Researcher: The target is the acyl-CoA thioester hydrolase YbgC from Moraxella: MPNSKPIFQKNYKVYINHTDAGGIVYHANHLTFFENCRRDWLTTLGYDGYFFDLSADNHNPQSSHHAAVHFVVSHATLDYHTPLFVDDELCVTVDSYQLRPASLIIQQSIYRPNQEKAATLGMITLACVQNDGNKIRPYRLPAAFVHALQSTHANQHQGD

The starting minibinder is: SIFSPEFLKRIGFDILFGGFEEALKLFGGDKEKLKKFLEVMLKILKKIKNGEPEEENMSEDEKILFNFVKKNMDEEAVDILIENSEEMLEELN

Predicted starting complex, target first:
Amino acid sequence: MPNSKPIFQKNYKVYINHTDAGGIVYHANHLTFFENCRRDWLTTLGYDGYFFDLSADNHNPQSSHHAAVHFVVSHATLDYHTPLFVDDELCVTVDSYQLRPASLIIQQSIYRPNQEKAATLGMITLACVQNDGNKIRPYRLPAAFVHALQSTHANQHQGD
Amino acid sequence: SIFSPEFLKRIGFDILFGGFEEALKLFGGDKEKLKKFLEVMLKILKKIKNGEPEEENMSEDEKILFNFVKKNMDEEAVDILIENSEEMLEELN
Repeated sequence: MPNSKPIFQKNYKVYINHTDAGGIVYHANHLTFFENCRRDWLTTLGYDGYFFDLSADNHNPQSSHHAAVHFVVSHATLDYHTPLFVDDELCVTVDSYQLRPASLIIQQSIYRPNQEKAATLGMITLACVQNDGNKIRPYRLPAAFVHALQSTHANQHQGD
Repeated sequence: SIFSPEFLKRIGFDILFGGFEEALKLFGGDKEKLKKFLEVMLKILKKIKNGEPEEENMSEDEKILFNFVKKNMDEEAVDILIENSEEMLEELN
């Protein structure tokens, strides 16, 4: 369990499909738990969908309205300290974030039951991108999204 | 050298999306080299934002950077590059 209060936390059960032979979570699936956690976090801020809803900016319904704006992971650093096992009830956290004009850098942790130290630490860079069907390009974080992050957290500007 | 097409793609990506640490790693941790690169980059980015043409008195490295940005970056990417480069320079001071 985390020693300090994270921005967000949620419990996730490890099922057999997360594991390799022997019931140990495959290393890539630690990223799956991180992603599920931050998606659940963003849902609490009013951002339930994978794609940002930019319909108010669309005056041409076919060429500009449906340009998909979403996050992609552009960089991830994970430190694996202890294995995660089938049937574990994990506590996954969002610990801190740093805002940049077109990206969100997030620190996240995974805890096993009754453990004070994190089993896995992650630093994840989410690049905000637009895909118009032809090219993928950087997209500035929507102002409403930035506002929602800053208005719901006591100290979001102190991230590393 | 540092203005090869491969390096410019890498540093451009890091400035657009990455943090200060990723950009610094490309310069071997040398803050003065990163600072000088960002100063040249900002000069060129602002020139392009203002619609100014390539000039004969620009250095070879400046011309390479100018043409790379014109070919690969749209107006919004240029604005983000300027904003992030200015933030990184403040972190270096």

Modeller: All structures and effects on binding here are computed, from a prediction model's assessment of the interface, rather than measured.

Researcher: What does the first trial, L16Y+E83K, do to the starting design?

Modeller: Predicted binding is weaker, and no reliable complex emerges. In the parent, the best design so far, binder Leu16 in helix 1 rests on target Pro138. Binder Glu83 in helix 5 lies against target Pro101 and forms a salt bridge with Arg140. Lysine could turn that attraction into repulsion, though the bulkier tyrosine may also matter.

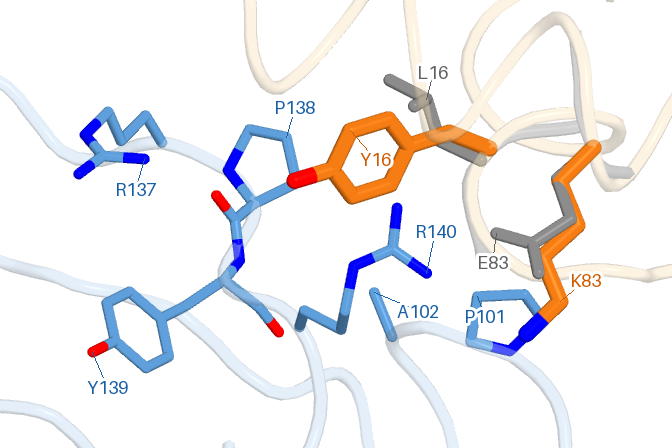
L16Y+E83K laid onto the parent's pose near target Pro101, Pro138 and Arg140, with old side chains gray, new ones orange and target residues blue. In every panel, a dashed line is a polar contact in that particular model; the description keeps to bonds found in a majority of the models.

Researcher: What about F17W+E91I?

Modeller: Predicted binding is essentially unchanged, so the parent stays. Binder Phe17 sits against a nonpolar target patch of Ala102, Ala127, Val129 and Pro138. Tryptophan keeps those contacts, adding packing on target Ser103 and a hydrogen bond to the Cys128 backbone, so a larger ring apparently fits. Binder position 91 loses only a glancing contact with target Gln98.

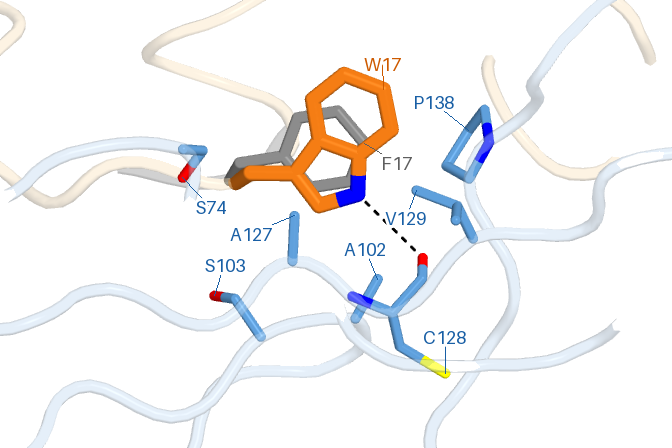
F17W beside target Ala102, Ser103, Ala127, Cys128, Val129 and Pro138.

Researcher: And F17I+E76R?

Modeller: It underperforms in silico, with no dependable placement. Branched isoleucine may cover the patch less well than a flat ring. Binder Glu76 also grazes target Arg137 and Arg140, where another arginine could be repelled.

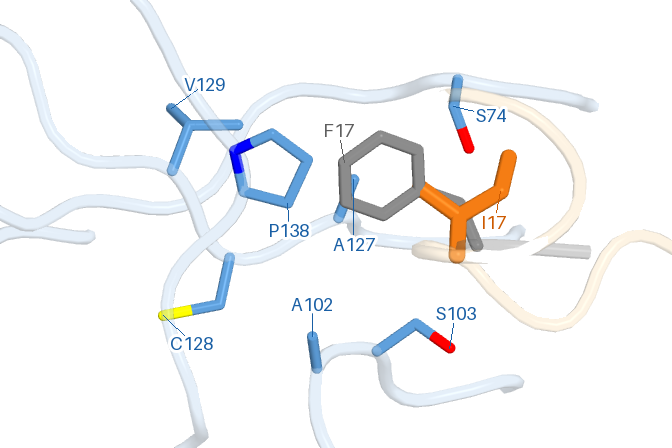
F17I near target Ala102, Ala127, Val129 and Pro138.

Researcher: How does F13H+E83D fare?

Modeller: The pair is predicted to weaken binding, and the pose becomes uncertain. Binder Phe13, which leans on target Ser74, becomes more polar, while the acid facing target Arg140 gets shorter. The contacts don't reveal why these modest changes hurt.

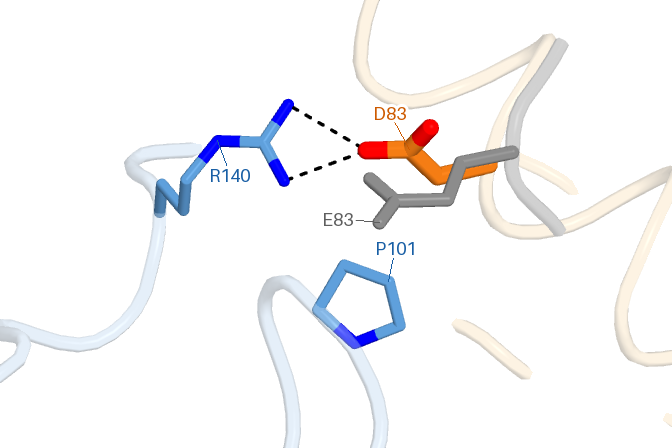
E83D with target Pro101 and Arg140.

Researcher: Next is D74L+E83L.

Modeller: Predicted binding is weaker, without a trustworthy pose. In the parent, the binder's loop residue Asp74 pairs with target Arg137, and binder Glu83 with target Arg140. Leucine can form neither salt bridge, which plausibly explains the loss.

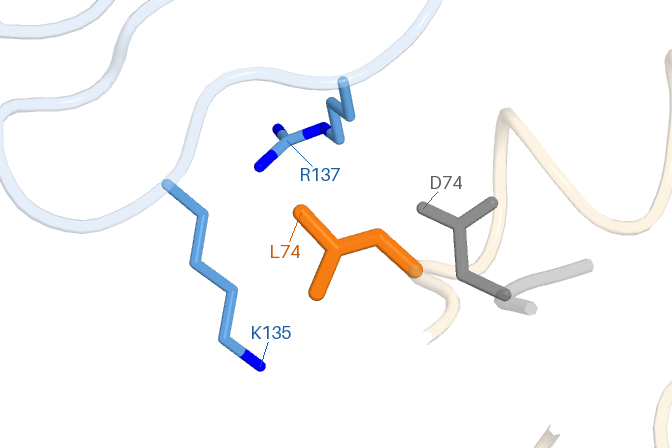
D74L near target Lys135 and Arg137.

Researcher: What happens with G18E+E91K?

Modeller: It outperforms in silico and becomes the parent. Binder Gly18 offered only a backbone hydrogen bond to target Arg100. Glutamate reaches the target's strands, lying against His75 and Thr125 and hydrogen bonding to the latter, while binder Ile15 picks up a backbone bond to Arg100. Binder Lys91 makes no lasting contact, so Glu18 is the likelier contributor, though it isn't isolated.

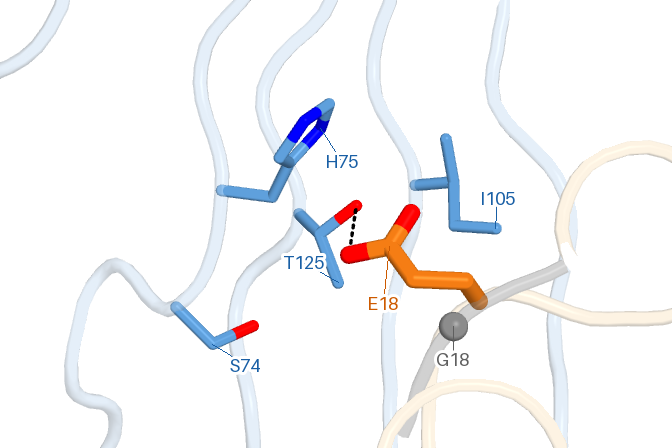
G18E beside target Ser74, His75, Ile105 and Thr125.

Researcher: And F17E+E83P on that parent?

Modeller: Predicted binding is much weaker, and the binder finds no convincing position. The first swap puts a charge where binder Phe17 met nonpolar target residues. The second removes the salt bridge to target Arg140, and proline may distort helix 5.

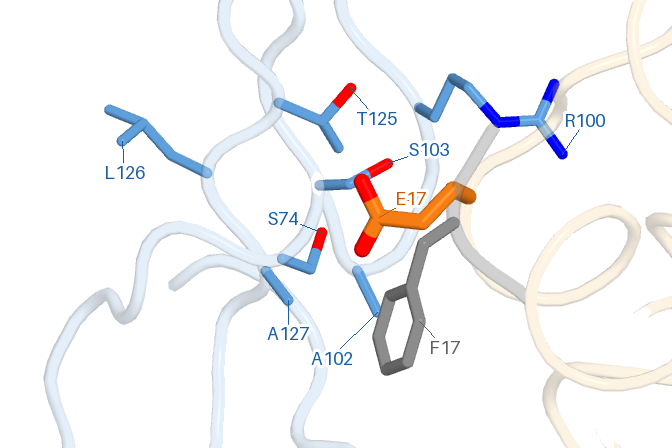
F17E laid onto the parent's pose near target Ala102, Ser103 and Ala127.

Researcher: What about shortening two helix 5 acids, E83D+E87D?

Modeller: That is predicted to weaken binding. Binder Asp83 still pairs with target Arg140 but leaves Pro101, and binder Asp87 loses the faint contact with target Arg100. Binder Ile80 gains target Pro138 and Tyr139, yet binder Glu18 lets go of target Thr125, and binder Phe17 stops packing on target Ser103. The shorter acids may shift how the binder sits.

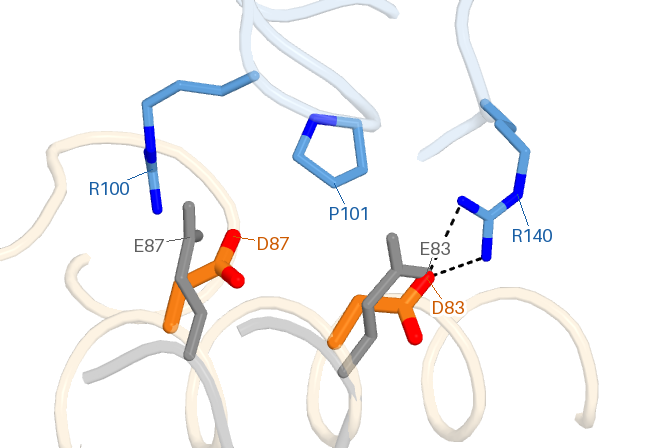
E83D+E87D with target Arg100, Pro101 and Arg140.

Researcher: How does E22M+N84S do?

Modeller: Predicted binding is much stronger, and both swaps carry forward. Binder Glu22 in helix 2 had no lasting contact, whereas methionine lays its flexible, nonpolar chain against target His75. Binder Ser84 only brushes target Pro101, where asparagine packed. The smaller residue may let the binder settle, since its Ile80 gains target Pro138 and Tyr139, and its Leu16 backbone bonds to target Arg100. Either swap could drive the gain.

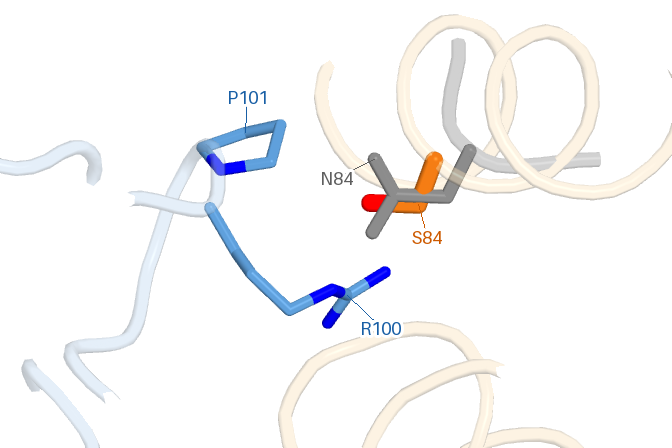
N84S near target Arg100 and Pro101.

Researcher: Then K46E+E83D?

Modeller: This pair is predicted to strengthen binding and becomes the parent. Binder Asp83 keeps both target Pro101 and the Arg140 salt bridge. Position 46, in binder helix 3, stays off the interface, and binder Glu76 loses a hydrogen bond to the target Arg140 backbone. These contacts don't explain the gain, although extra negative charge might suit this arginine-rich site.

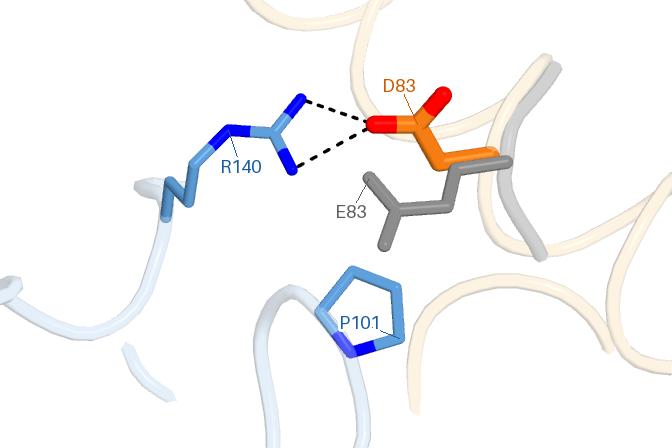
E83D beside target Pro101 and Arg140.

Researcher: What does F13L+L16A do?

Modeller: It underperforms in silico. Binder residue 13 no longer reaches target Ser74, and binder Ala16 keeps the backbone bond to target Arg100 but loses Pro138. Losing both packing contacts together may be the cost.

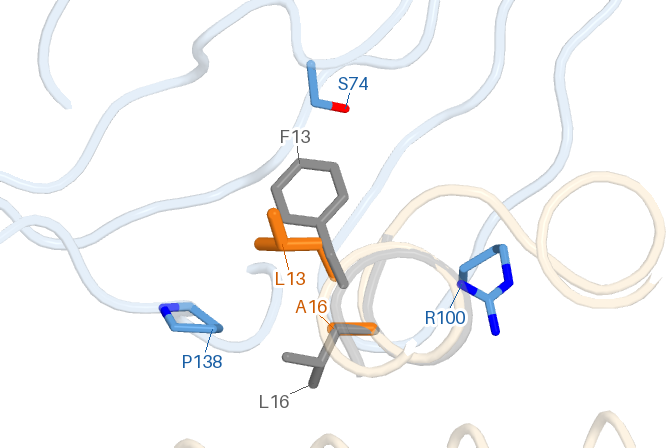
F13L+L16A near target Ser74, Arg100 and Pro138.

Researcher: And D14P+D83A?

Modeller: Predicted binding is weaker. Binder Ala83 still touches target Pro101 but cannot pair with Arg140. Binder position 14 skims target Arg100 before and after, yet proline may disturb helix 1, since binder Leu16 loses target Pro138 and binder Glu18 loses target Ser74.

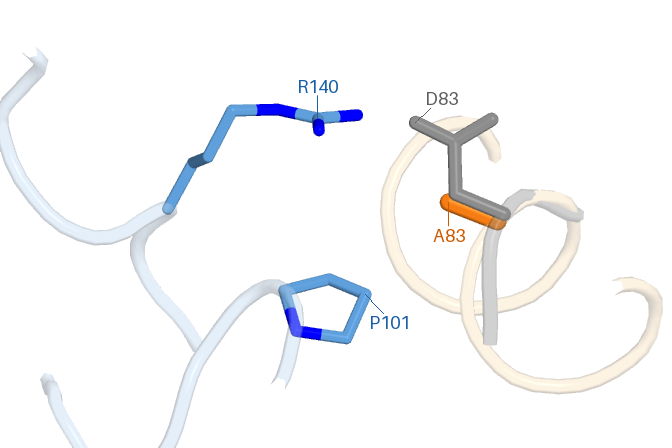
D83A with target Pro101 and Arg140.

Researcher: How about L16K+F17Y+E76K+D83Y?

Modeller: It underperforms heavily in silico, with no credible pose. The binder gains lysines near the target's arginines, brings a hydroxyl to the nonpolar patch, and loses the acid that pairs with target Arg140. The blame can't be divided among them.

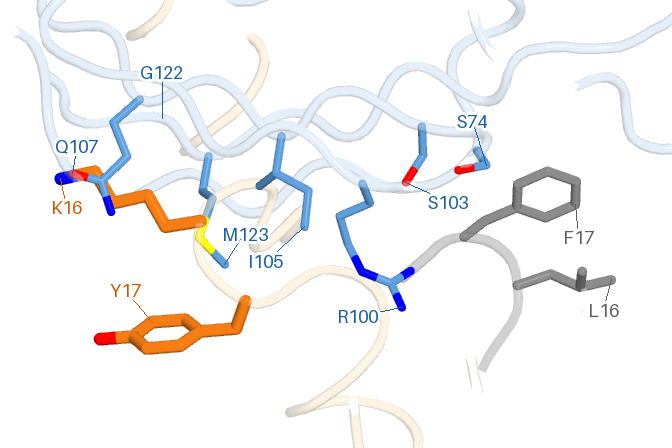
L16K+F17Y laid onto the parent's pose near target Ser74, Arg100, Ser103 and Ile105.

Researcher: What comes of E18T+D83Y?

Modeller: Predicted binding is far weaker, and the placement is again unreliable. Binder Glu18 hydrogen bonds to target Ser74 and Thr125 and lies against His75, a reach threonine probably can't match. Tyrosine at binder position 83 also gives up the salt bridge to target Arg140.

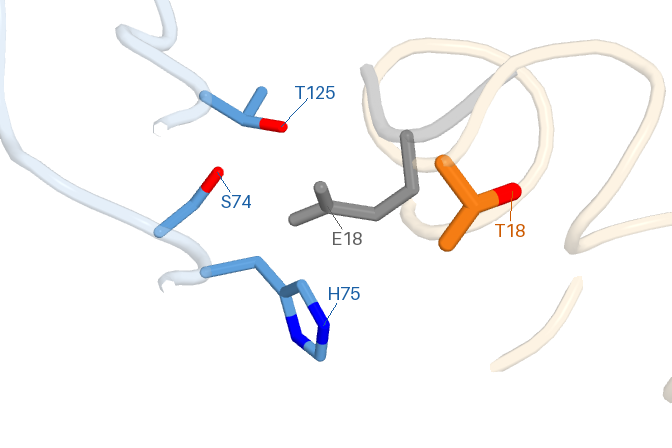
E18T laid onto the parent's pose near target Ser74, His75 and Thr125.

Researcher: And L16M+F17L, both staying hydrophobic?

Modeller: They are predicted to weaken binding greatly. Both keep their backbone bonds, and binder Met16 still meets target Pro138. But binder Leu17 stops packing on target Ser103, binder Phe13 leaves target Ser74, and binder Ala77 and Ile80 leave target Pro138. I infer that a ring at 17 helps seat both helices, though methionine may share the blame.

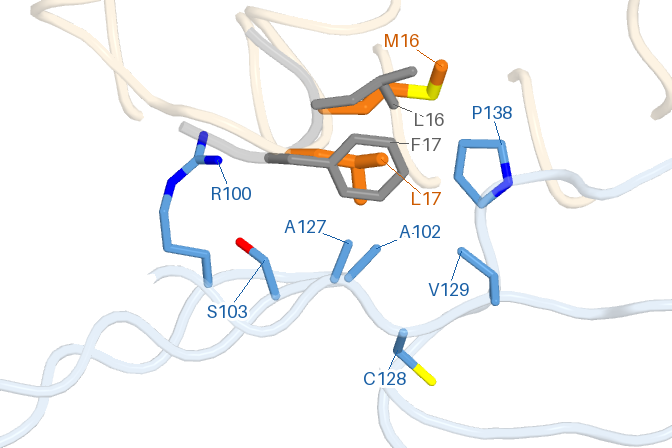
L16M+F17L beside target Arg100, Ala102, Ser103, Ala127 and Pro138.

Researcher: What about F13H+L16A+D79E+I80V?

Modeller: Predicted binding is stronger, making this the parent. Binder Ala16 and Val80 keep the contacts of their larger predecessors, including target Pro138. Binder His13 only grazes target Ser74, and binder position 79 stays marginal to target Arg140.

Elsewhere, binder Phe17 gains target Val129, and binder Lys71 and Asn72 make backbone hydrogen bonds with target Lys135 and Arg137, respectively. Binder Glu18 stops packing on target Ser74, and binder Asp74 loses its salt bridge to target Arg137. Smaller side chains may allow a closer fit, but F13H and L16A each appeared in a weaker combination earlier, so context seems to matter.

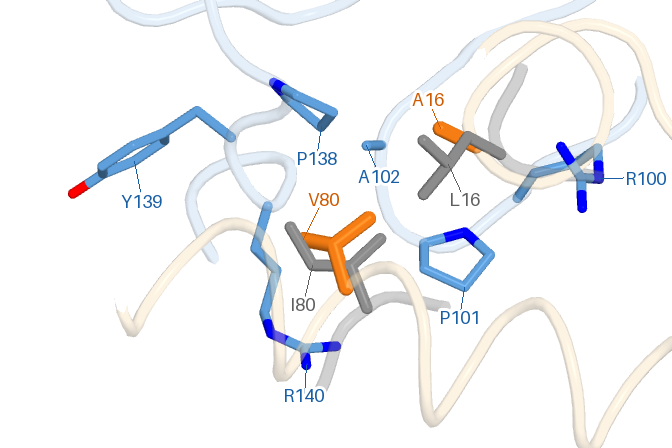
L16A+I80V near target Arg100, Ala102, Pro138, Tyr139 and Arg140.

Researcher: How does F17T+M73Q+E76D+S84W fare?

Modeller: It underperforms by a wide margin in silico, and no clear pose forms. Small, polar threonine would leave much of the target's nonpolar patch uncovered, and tryptophan at binder position 84 may crowd target Arg100 and Pro101. Binder Met73 lightly touched target Arg137 and Pro138, and binder Glu76 lay against target Tyr139, so those swaps could contribute too.

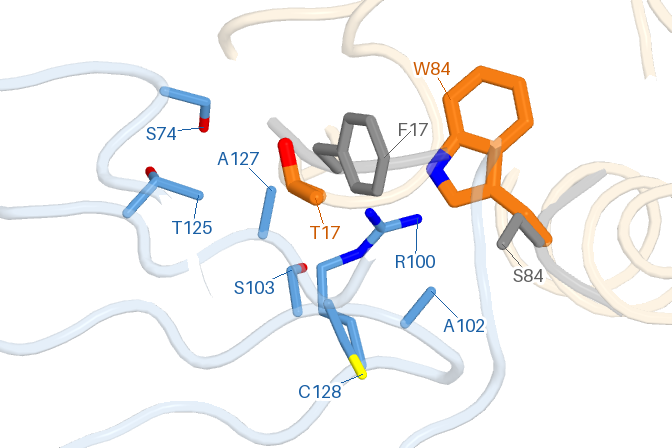
F17T+S84W laid onto the parent's pose near target Arg100, Ala102, Ser103 and Ala127.

Researcher: And E18L+E87K?

Modeller: Predicted binding is much weaker. Binder Leu18 still lies against target His75 and Thr125, but cannot hydrogen bond to Ser74 or Thr125. Binder Lys87 touches target Pro101 in place of glutamate's salt bridge with Arg100. Packing apparently doesn't make up for the lost polar contacts.

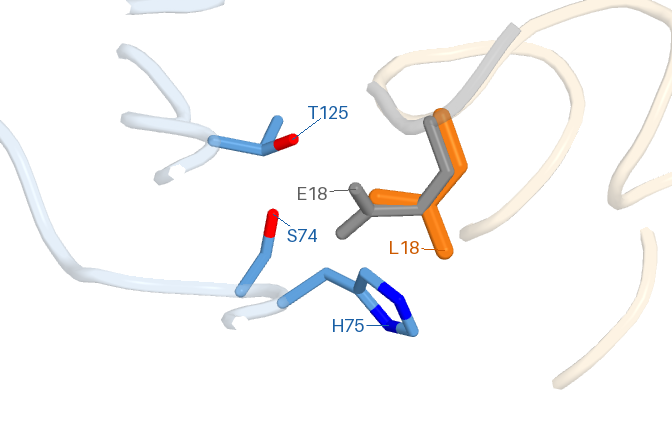
E18L beside target Ser74, His75 and Thr125.

Researcher: Which design is best overall?

Modeller: The one carrying F13H+L16A+G18E+E22M+K46E+D79E+I80V+E83D+N84S+E91K. Its modelled interface is confident, and predicted binding is much stronger than at the start. Its sequence is: SIFSPEFLKRIGHDIAFEGFEMALKLFGGDKEKLKKFLEVMLKILEKIKNGEPEEENMSEDEKILFNFVKKNMDEEAVEVLIDSSEEMLEKLN

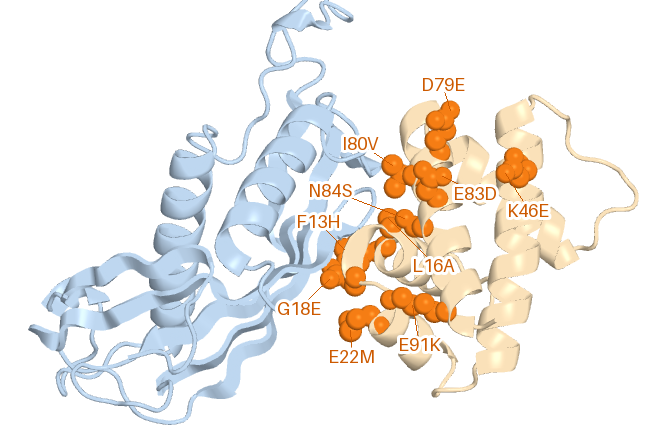
The final complex, with the target pale blue, the binder pale orange and side chains that differ from the start as orange spheres.

Researcher: What does this target want from a binder?

Modeller: The predictions favor a large, nonpolar aromatic ring at binder position 17, phenylalanine or possibly tryptophan, against target Ala102, Ala127, Val129 and Pro138. Around it, the backbone of binder residues 15 to 17 hydrogen bonds to target Arg100, and that of 17 to target Ser103. Binder position 18 suits glutamate, which reaches target Ser74 and Thr125, with methionine at binder position 22 covering target His75.

Along binder helix 5, they favor acids at 83 and 87, facing target Arg140 and Arg100. Compact residues work in combination at binder positions 16, 77 and 80 around target Pro138, and at 84 near target Pro101.

They disfavor replacing the ring at binder position 17 with an aliphatic or polar side chain, removing the acids at 18 or 83, bringing positive charge toward the target's arginines, and putting proline in the contacting helices. Since every trial combined swaps, each preference remains an inference.